# Side-chain swaps in a minibinder against a Frondihabitans SUKH-4 immunity protein

The starting design is a 73-residue, three-helix minibinder modelled against the SUKH-4 immunity protein of a Frondihabitans toxin-antitoxin system.

Target: MTSDPRFGIELYDAPAGPQRIGDATGTLVGHVWSLDAERLAVRDDGRVVLVDPGGRNPLELNRDLPALREFLAAFGRYYAGDRPAAPAPMTKAEARERLAALQRGDAAPAVPAPTPVPRETRLAALRAELAAADEKALAAGSWWSRVLDEVAARR

Starting design: MSEEVLEELLERFLKFLRKKYEEIKKKYPKDSPSIIRFRFRMFIENALRFFGGADFIAFLKTNKKYKEFLKKV

Predicted starting complex, target first:
């Protein structure tokens, strides 16, 4: 089983039987977050899709499983460079005050990651690696495009 | 930090997170459940970097209530 806890993606070591995809049937190969939420299935043409358990609302993810695995590896390399500093001791008063600020909406968490390679450079490399692996998977409105938008917006 | 303070912070944090999860769902009504959950997990990570501190983060790693919360969302 291959998993990525940031995206909730779990790929099984072996196909797990049939999975409905709209009006057709594909092969269940994993899930995202839980099997009761969104499933990963492979169509007869090799494309990887996300579906709900009943096969409704299919979303194309990647051209094939190898491309999906390349995406997971590329994100893994990106996050390996995002090494946050070890958490420092914080007094109870500081912790209470910062939590209260979050609760009031006074502080949007913008946490810099200490890294030897600038984040902008790592993000550009990530985008290039993903495009090389499966450019159409990055089309506007796609599942991966929404993931990338969130990744790029976090500072 | 005492266990009483850590439990207080946990209860307040969980209450805040439940509210935030609903806010994210309302803000992104067209996103699939998996993207909503991704956005929420990214928010949690950033919030902990902002306020958590070493004692609270270590506390969460073994806290049963927090682990069960993460499984539900």
């Amino acid at each position: 089983m291959t998993s990525d806890p940031r995206f909730g993606i779990e790929l099984y070591d072996a196909p797990a039987g049939p999975q409905r995809i709209g009006d057709a049937t594909g092969t269940l190969v994993g899930h995202v977050w839980s099997l009761d939420a969104e499933r990963l299935a492979v169509r007869d043409d090799g494309r990887v899709v996300l579906v709900d358990p009943g096969g409704r609302n299919p979303l194309e993810l990647n051209r094939d499983l190898p491309a999906l695995r390349e995406f997971l590896a590329a994100f893994g390399r990106y996050y390996a460079g995002d090494r946050p500093a070890a958490p420092a001791p914080m007094t109870k008063a500081e912790a209470r005050e910062r939590l209260a600020a979050l609760q009031r909406g006074d502080a949007a968490p913008a946490v810099p990651a200490p890294t030897p390679v600038p984040r902008e450079t790592r993000l550009a490399a990530l985008r290039a690696e993903l495009a090389a692996a499966d450019e159409k998977a990055l089309a506007a409105g796609s599942w991966w495009s929404r993931v990338l938008d969130e990744v790029a917006a976090r500072r | 930090m005492s266990e009483e303070v850590l439990e207080e912070l946990l209860e307040r944090f969980l209450k805040f997170l439940r509210k935030k999860y609903e806010e994210i769902k309302k803000k992104y009504p067209k996103d699939s459940p998996s993207i909503i959950r991704f956005r929420f997990r990214m928010f949690i990570e950033n919030a902990l970097r902002f306020f958590g501190g070493a004692d609270f983060i270590a506390f969460l790693k073994t806290n049963k209530k927090y682990k069960e919360f993460l499984k539900k969302v």

Binder helix 1 lies along the target helix spanning Lys92 to Gln103. Helix 2 runs from the target's Trp33 and Trp143, past Arg6 and Glu150, to Arg98 and Leu102, while helix 3 meets the target loop at Pro87.

All structures, and all verdicts on whether binding rises, falls or holds, come from computation rather than measurement. Each candidate carries swaps in the binder and is compared with the baseline, the best design so far.

## 1. V5F/R37K

Binder Val5 rests on target Lys92, and Arg37 on target Trp33. Predicted affinity is essentially unchanged. Phe5 also reaches the target's Ala95 and Arg96, but binder Leu9 loses them, so the gain may be offset. Lys37 stays on Trp33.

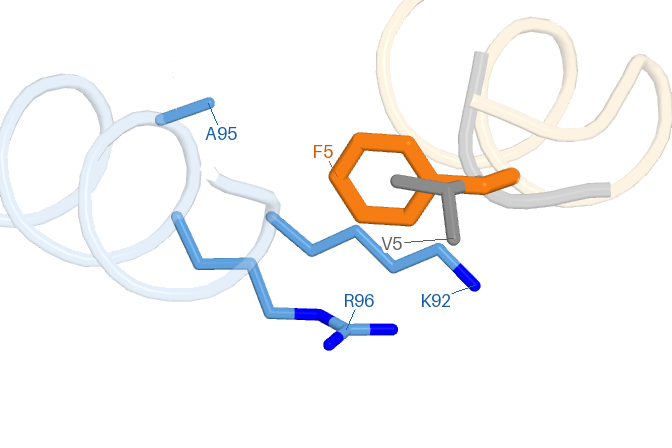
V5F beside target Lys92, Ala95 and Arg96, with the old side chain gray, the new one orange and target residues blue. Only one of the repeated predictions is pictured each time, with dashes for its possible hydrogen bonds; the text goes by what most predictions agree on, which may be fewer bonds.

## 2. F16Q/D31Y/M42Y

Phe16 covers target Leu102 and Gln103, Asp31 forms a salt bridge with target Arg146, and Met42 touches target Arg6. Predicted affinity decreases. No reliable pose emerges, so the lost charge pair is only one possible cause.

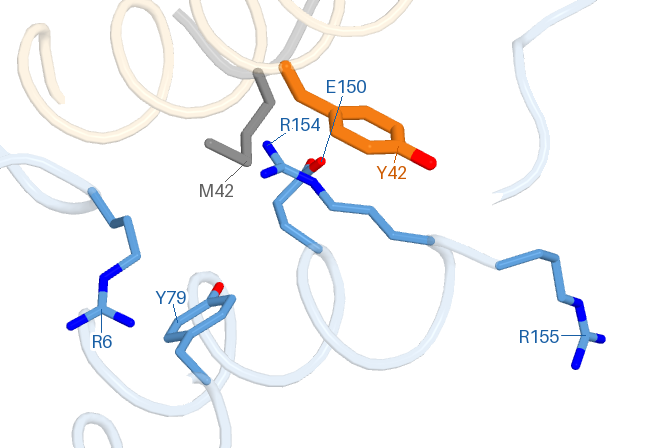
M42Y with target Arg6, Tyr79, Glu150 and Arg154.

## 3. V5S/D31Q/R41H

Val5, Asp31 and Arg41 contact the target's Lys92, Arg146 and Trp33, respectively. The swaps bring a large decrease in predicted affinity, and the binder's placement becomes uncertain. Glutamine lacks the charge that pairs with Arg146, though the other swaps may also contribute.

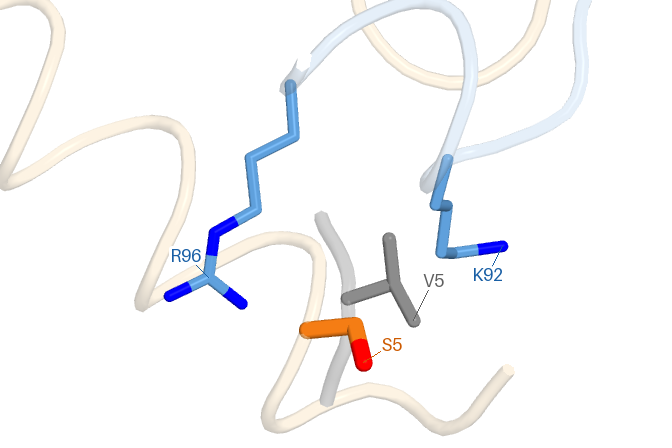
V5S near target Lys92 and Arg96.

## 4. F16T/R41L

Phe16 lies over target Leu102 and Gln103, and Arg41 against target Trp33. Predicted affinity holds about level. Thr16 gives up Leu102 but hydrogen-bonds to Gln103. Leu41 keeps Trp33, suggesting that this contact needs no positive charge.

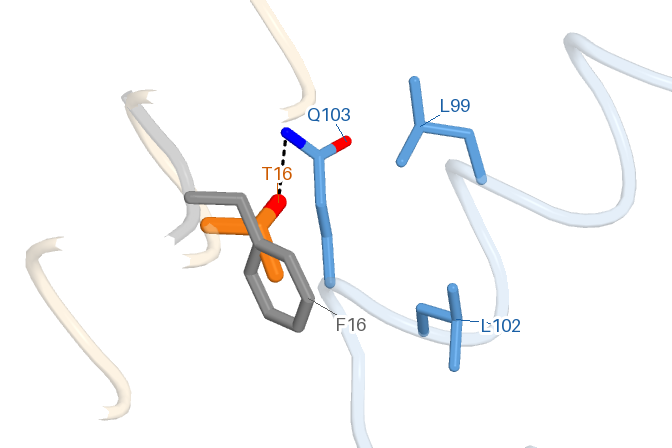
F16T with target Leu99, Leu102 and Gln103.

## 5. D31E/S32Y/A54H

Asp31 pairs with target Arg146, Ser32 hydrogen-bonds to target Glu38 and Trp143, and Ala54 meets target Pro87 and Ala88. There is little change in predicted affinity. Glu31 preserves the salt bridge, while Tyr32 trades the serine's bonds for contacts that include the target's Leu50, Arg56 and Leu59, perhaps an even exchange. His54 retains the backbone bond to Ala88.

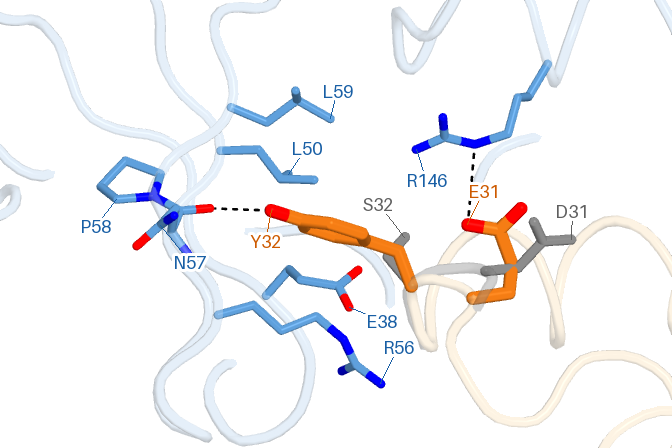
S32Y/D31E with target Glu38, Leu50, Arg56, Leu59 and Arg146.

## 6. D31L/E45L/F51M

Asp31 and Glu45 form salt bridges with target Arg146 and Arg6, and Phe51 sits against target Arg98, Leu99 and Leu102. Predicted affinity decreases sharply. The model finds no dependable pose, plausibly because leucines leave those arginines without their acidic partners.

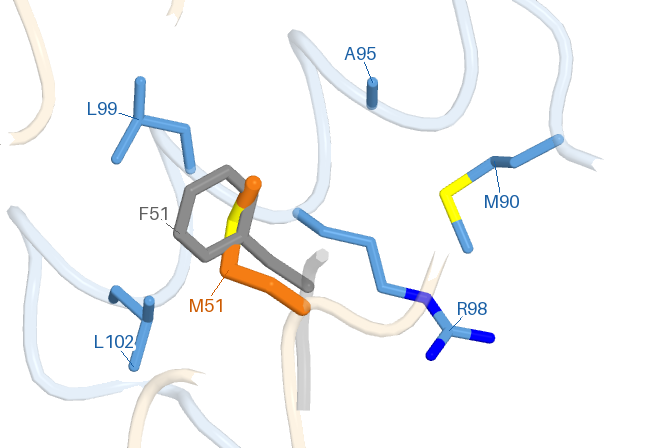
F51M among target Arg98, Leu99 and Leu102.

## 7. L9W/E45L

Leu9 contacts target Ala95 and Arg96, and Glu45 pairs with target Arg6. This candidate decreases predicted affinity and cannot be placed with confidence. Crowding by tryptophan or loss of the acid could be responsible.

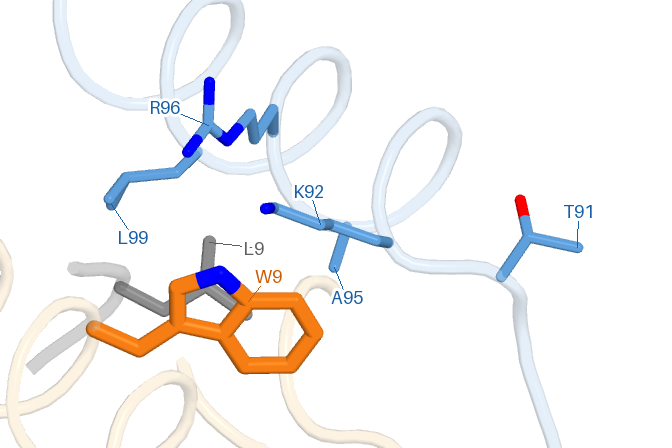
L9W facing target Ala95, Arg96 and Leu99.

## 8. E8W/R49L/F50V

Glu8 pairs with target Arg96, Arg49 touches target Pro84, and Phe50 lies among target Arg98, Leu102 and Ala107. Predicted affinity stays about the same. Trp8 replaces the salt bridge with packing, and Leu49 keeps Pro84. Val50 retains Leu102, Ala107 and a backbone bond to Arg98, so a ring appears optional there.

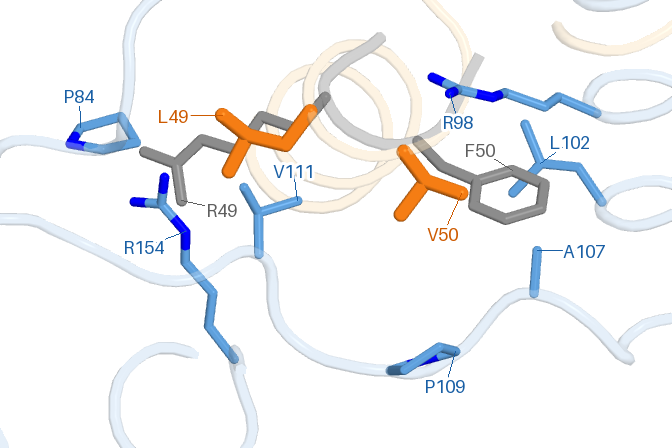
F50V/R49L with target Pro84, Arg98, Leu102 and Ala107.

## 9. D31A/S32N

These loop residues bond to the target, Asp31 to Arg146 and Ser32 to Glu38 and Trp143. A steep decrease in predicted affinity follows, with no trustworthy pose. Every candidate that has removed the acid at position 31 has fared worse, which implicates the charge, although that swap never comes alone.

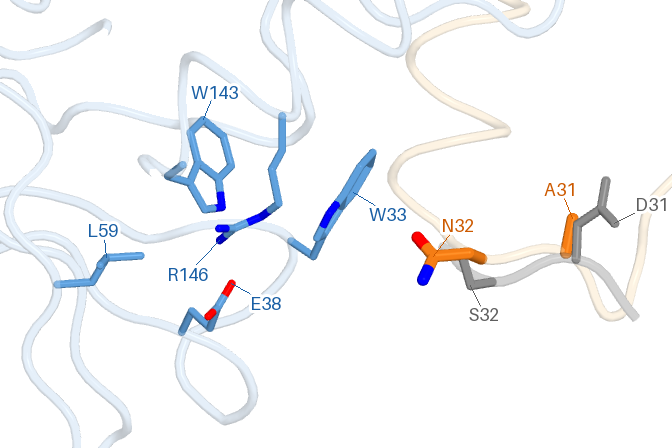
S32N/D31A near target Glu38, Trp143 and Arg146.

## 10. M1V/P33N/R37V

Met1 touches target Lys92, Pro33 grazes target Glu38, and Arg37 rests on target Trp33. Predicted affinity is roughly preserved. Val1 and Asn33 only brush the target, suggesting peripheral roles, and Val37 maintains the Trp33 contact.

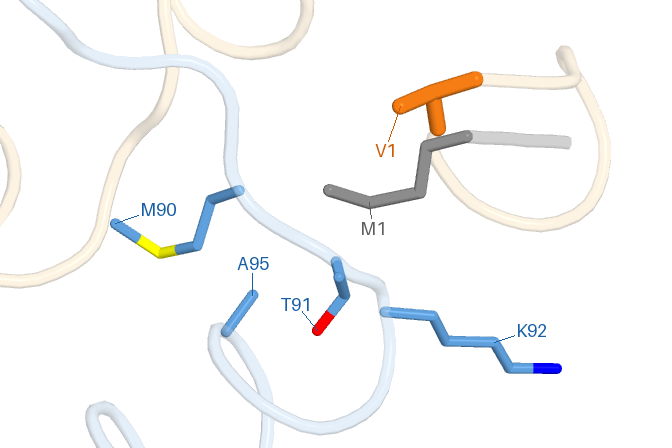
M1V near target Met90 and Lys92.

## 11. F16Y/N46D/F51L

Phe16 contacts target Leu102 and Gln103, Asn46 target Pro109, and Phe51 target Arg98, Leu99 and Leu102. Predicted affinity increases, and this candidate replaces the starting design as the baseline. Tyr16 and Leu51 keep their predecessors' partners, while Asp46 gains a salt bridge with target Arg154. That bridge is a plausible source of the gain, but no swap is isolated.

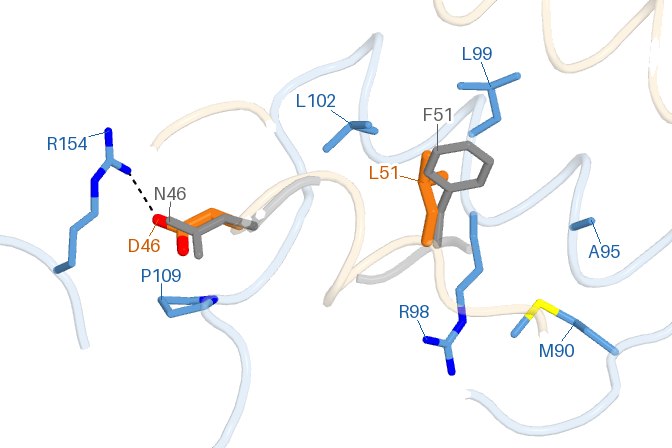
F51L/N46D with target Arg98, Leu99, Leu102, Pro109 and Arg154.

## 12. E8Y/R37L/F38Y

Glu8 pairs with target Arg96, and Arg37 touches target Trp33. Phe38 nestles among the target's Arg6, Phe7, Val147, Glu150 and Val151. The result is a decrease in predicted affinity. Tyr8 and Leu37 still touch their partners, and Tyr38 hydrogen-bonds to target Tyr79 but loses Val151. A hydroxyl may suit this partly nonpolar pocket poorly, though the contacts do not settle the cause.

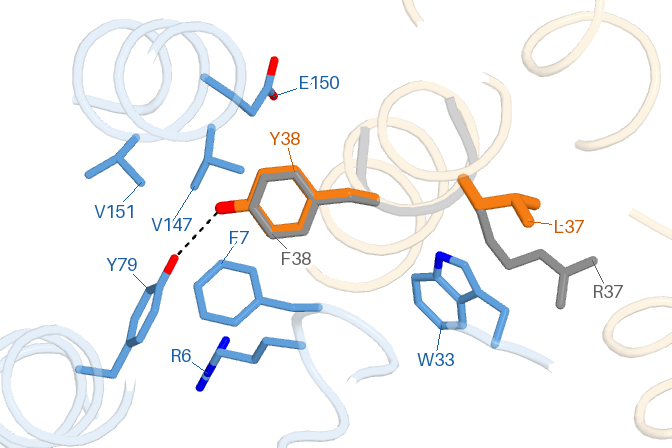
F38Y/R37L with target Phe7, Trp33, Tyr79, Val147 and Val151.

## 13. R37K/M42E

Arg37 lies on target Trp33, and Met42 now touches target Arg6, Glu150 and Arg154. Predicted affinity increases, and both swaps join the baseline. Glu42 forms salt bridges with Arg6 and Arg154 and hydrogen-bonds to target Tyr79. Since Lys37 merely keeps Trp33, an acid between the arginines is the likelier explanation.

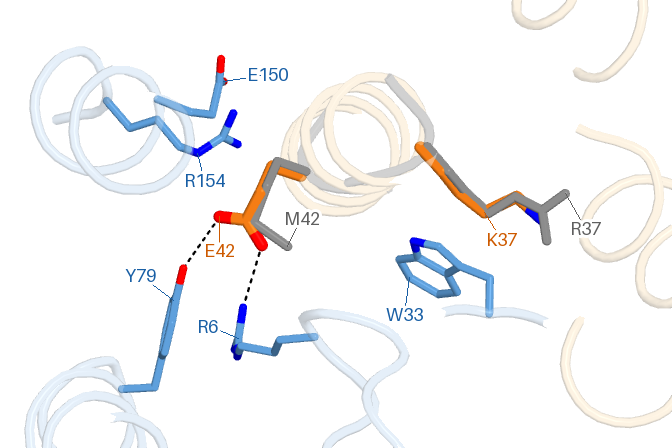
M42E/R37K with target Arg6, Trp33, Tyr79 and Arg154.

## 14. Y28F/F50Y/L51K

Tyr28 skims target Glu150, while Phe50 and Leu51 together cover the target surface around Arg98, Leu99 and Leu102. Here predicted affinity decreases. The binder shifts, none of the new residues holds a lasting contact, and helix 1 loses contacts too. Lys51 probably fits badly, bringing positive charge against leucines and next to Arg98.

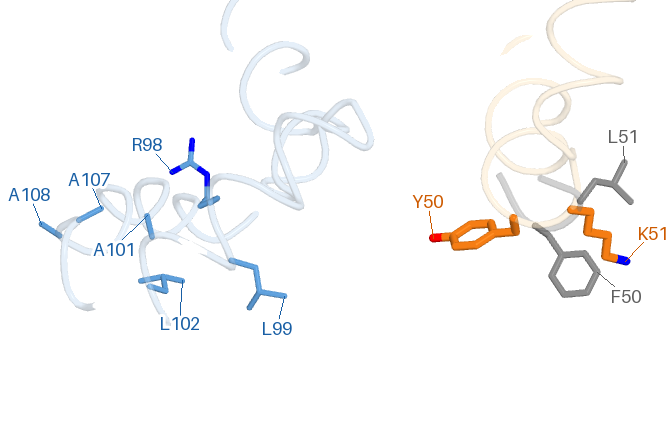
F50Y/L51K with target Arg98, Leu99, Leu102 and Ala107.

## 15. V5S/R41P

Val5 contacts target Lys92, and Arg41 target Trp33. Predicted affinity decreases greatly, leaving no credible pose. Proline probably disrupts helix 2, but serine offers little nonpolar surface and also featured in the large loss of candidate 3.

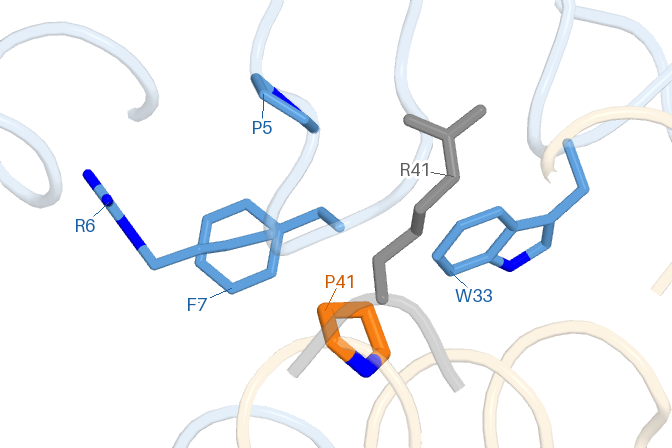
R41P near target Arg6, Phe7 and Trp33.

## 16. V5F/R41M/G53I

Val5 touches target Lys92, Arg41 touches target Trp33, and Gly53 only skirts target Pro87, Ala88 and Met90. An increase in predicted affinity makes this the new baseline. Phe5 again adds target Ala95 and Arg96, Met41 keeps Trp33, and Ile53 settles against Met90 and Ala95. Binder Gly52 also gains a backbone bond to Ala88. Candidate 1 carried V5F without benefit, so the added nonpolar bulk at position 53 may matter more.

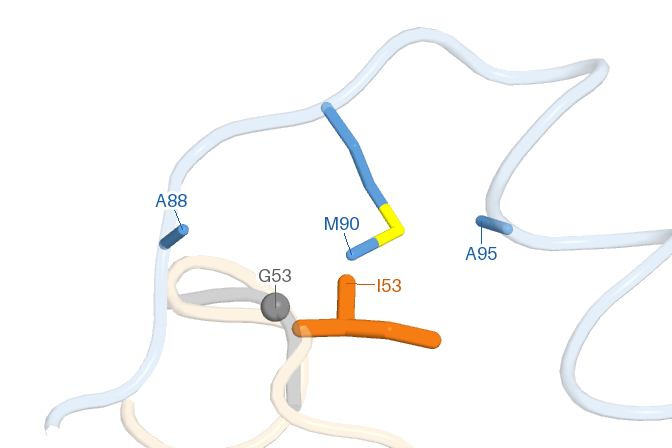
G53I with target Ala88, Met90 and Ala95.

## 17. E8I/K37G/A54D

Glu8 pairs with target Arg96, Lys37 rests on target Trp33, and Ala54 fits against target Pro87 and Ala88. Predicted affinity decreases by a wide margin, and the pose is unresolved. Glycine may loosen helix 2 and forfeit packing on Trp33, while aspartate may be unwelcome against the proline-rich target loop.

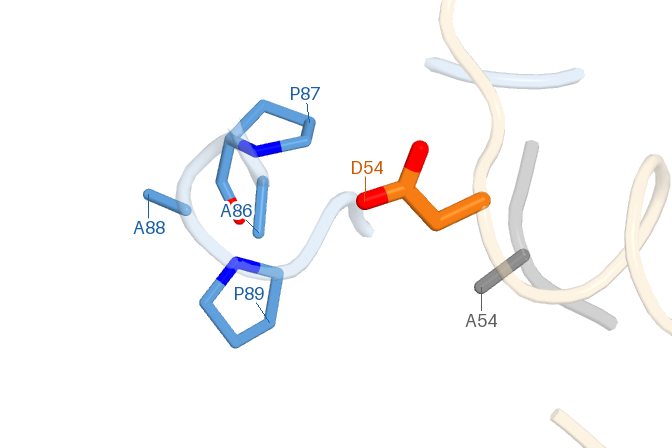
A54D beside target Pro87, Ala88 and Pro89.

## The final design and what the target favors

Candidate 16 is the best overall, carrying V5F/F16Y/R37K/R41M/M42E/N46D/F51L/G53I. Its modelled interface is confident, and its predicted affinity is far above that of the starting design.

Final design: MSEEFLEELLERFLKYLRKKYEEIKKKYPKDSPSIIKFRFMEFIEDALRFLGIADFIAFLKTNKKYKEFLKKV

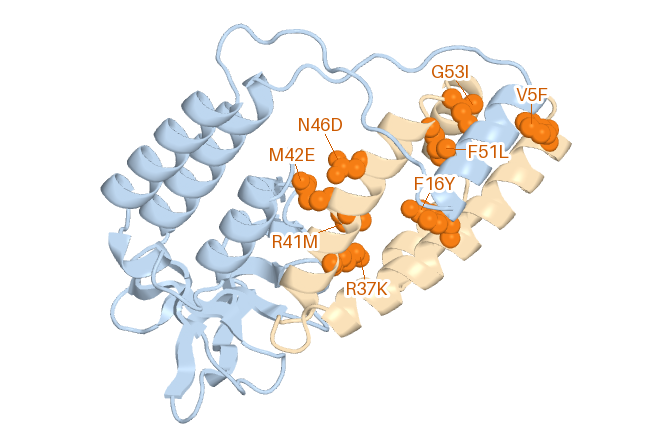
The final complex, with the target pale blue, the binder pale orange and side chains that differ from the start as orange spheres.

Because swaps were always combined, preferences at single positions are inferences. The predictions favor acids facing the target's arginines: Asp or Glu at binder position 31 for Arg146, Glu42 for Arg6, and Asp46 for Arg154.

They also favor nonpolar packing, with binder Phe5, Leu51 and Ile53 along the target stretch from Met90 to Leu102, and Phe38 against target Phe7 and Val147. Binder positions 37 and 41 appear to need side chains that cover target Trp33, charged or not, such as Lys and Met. Binder Ser34 hydrogen-bonds to target Glu38 and Trp143 in both the starting and final designs, but was never varied.

The predictions argue against removing the acid at binder position 31 or 45, placing serine at 5 or lysine at 51, and introducing proline or glycine in the middle of helix 2.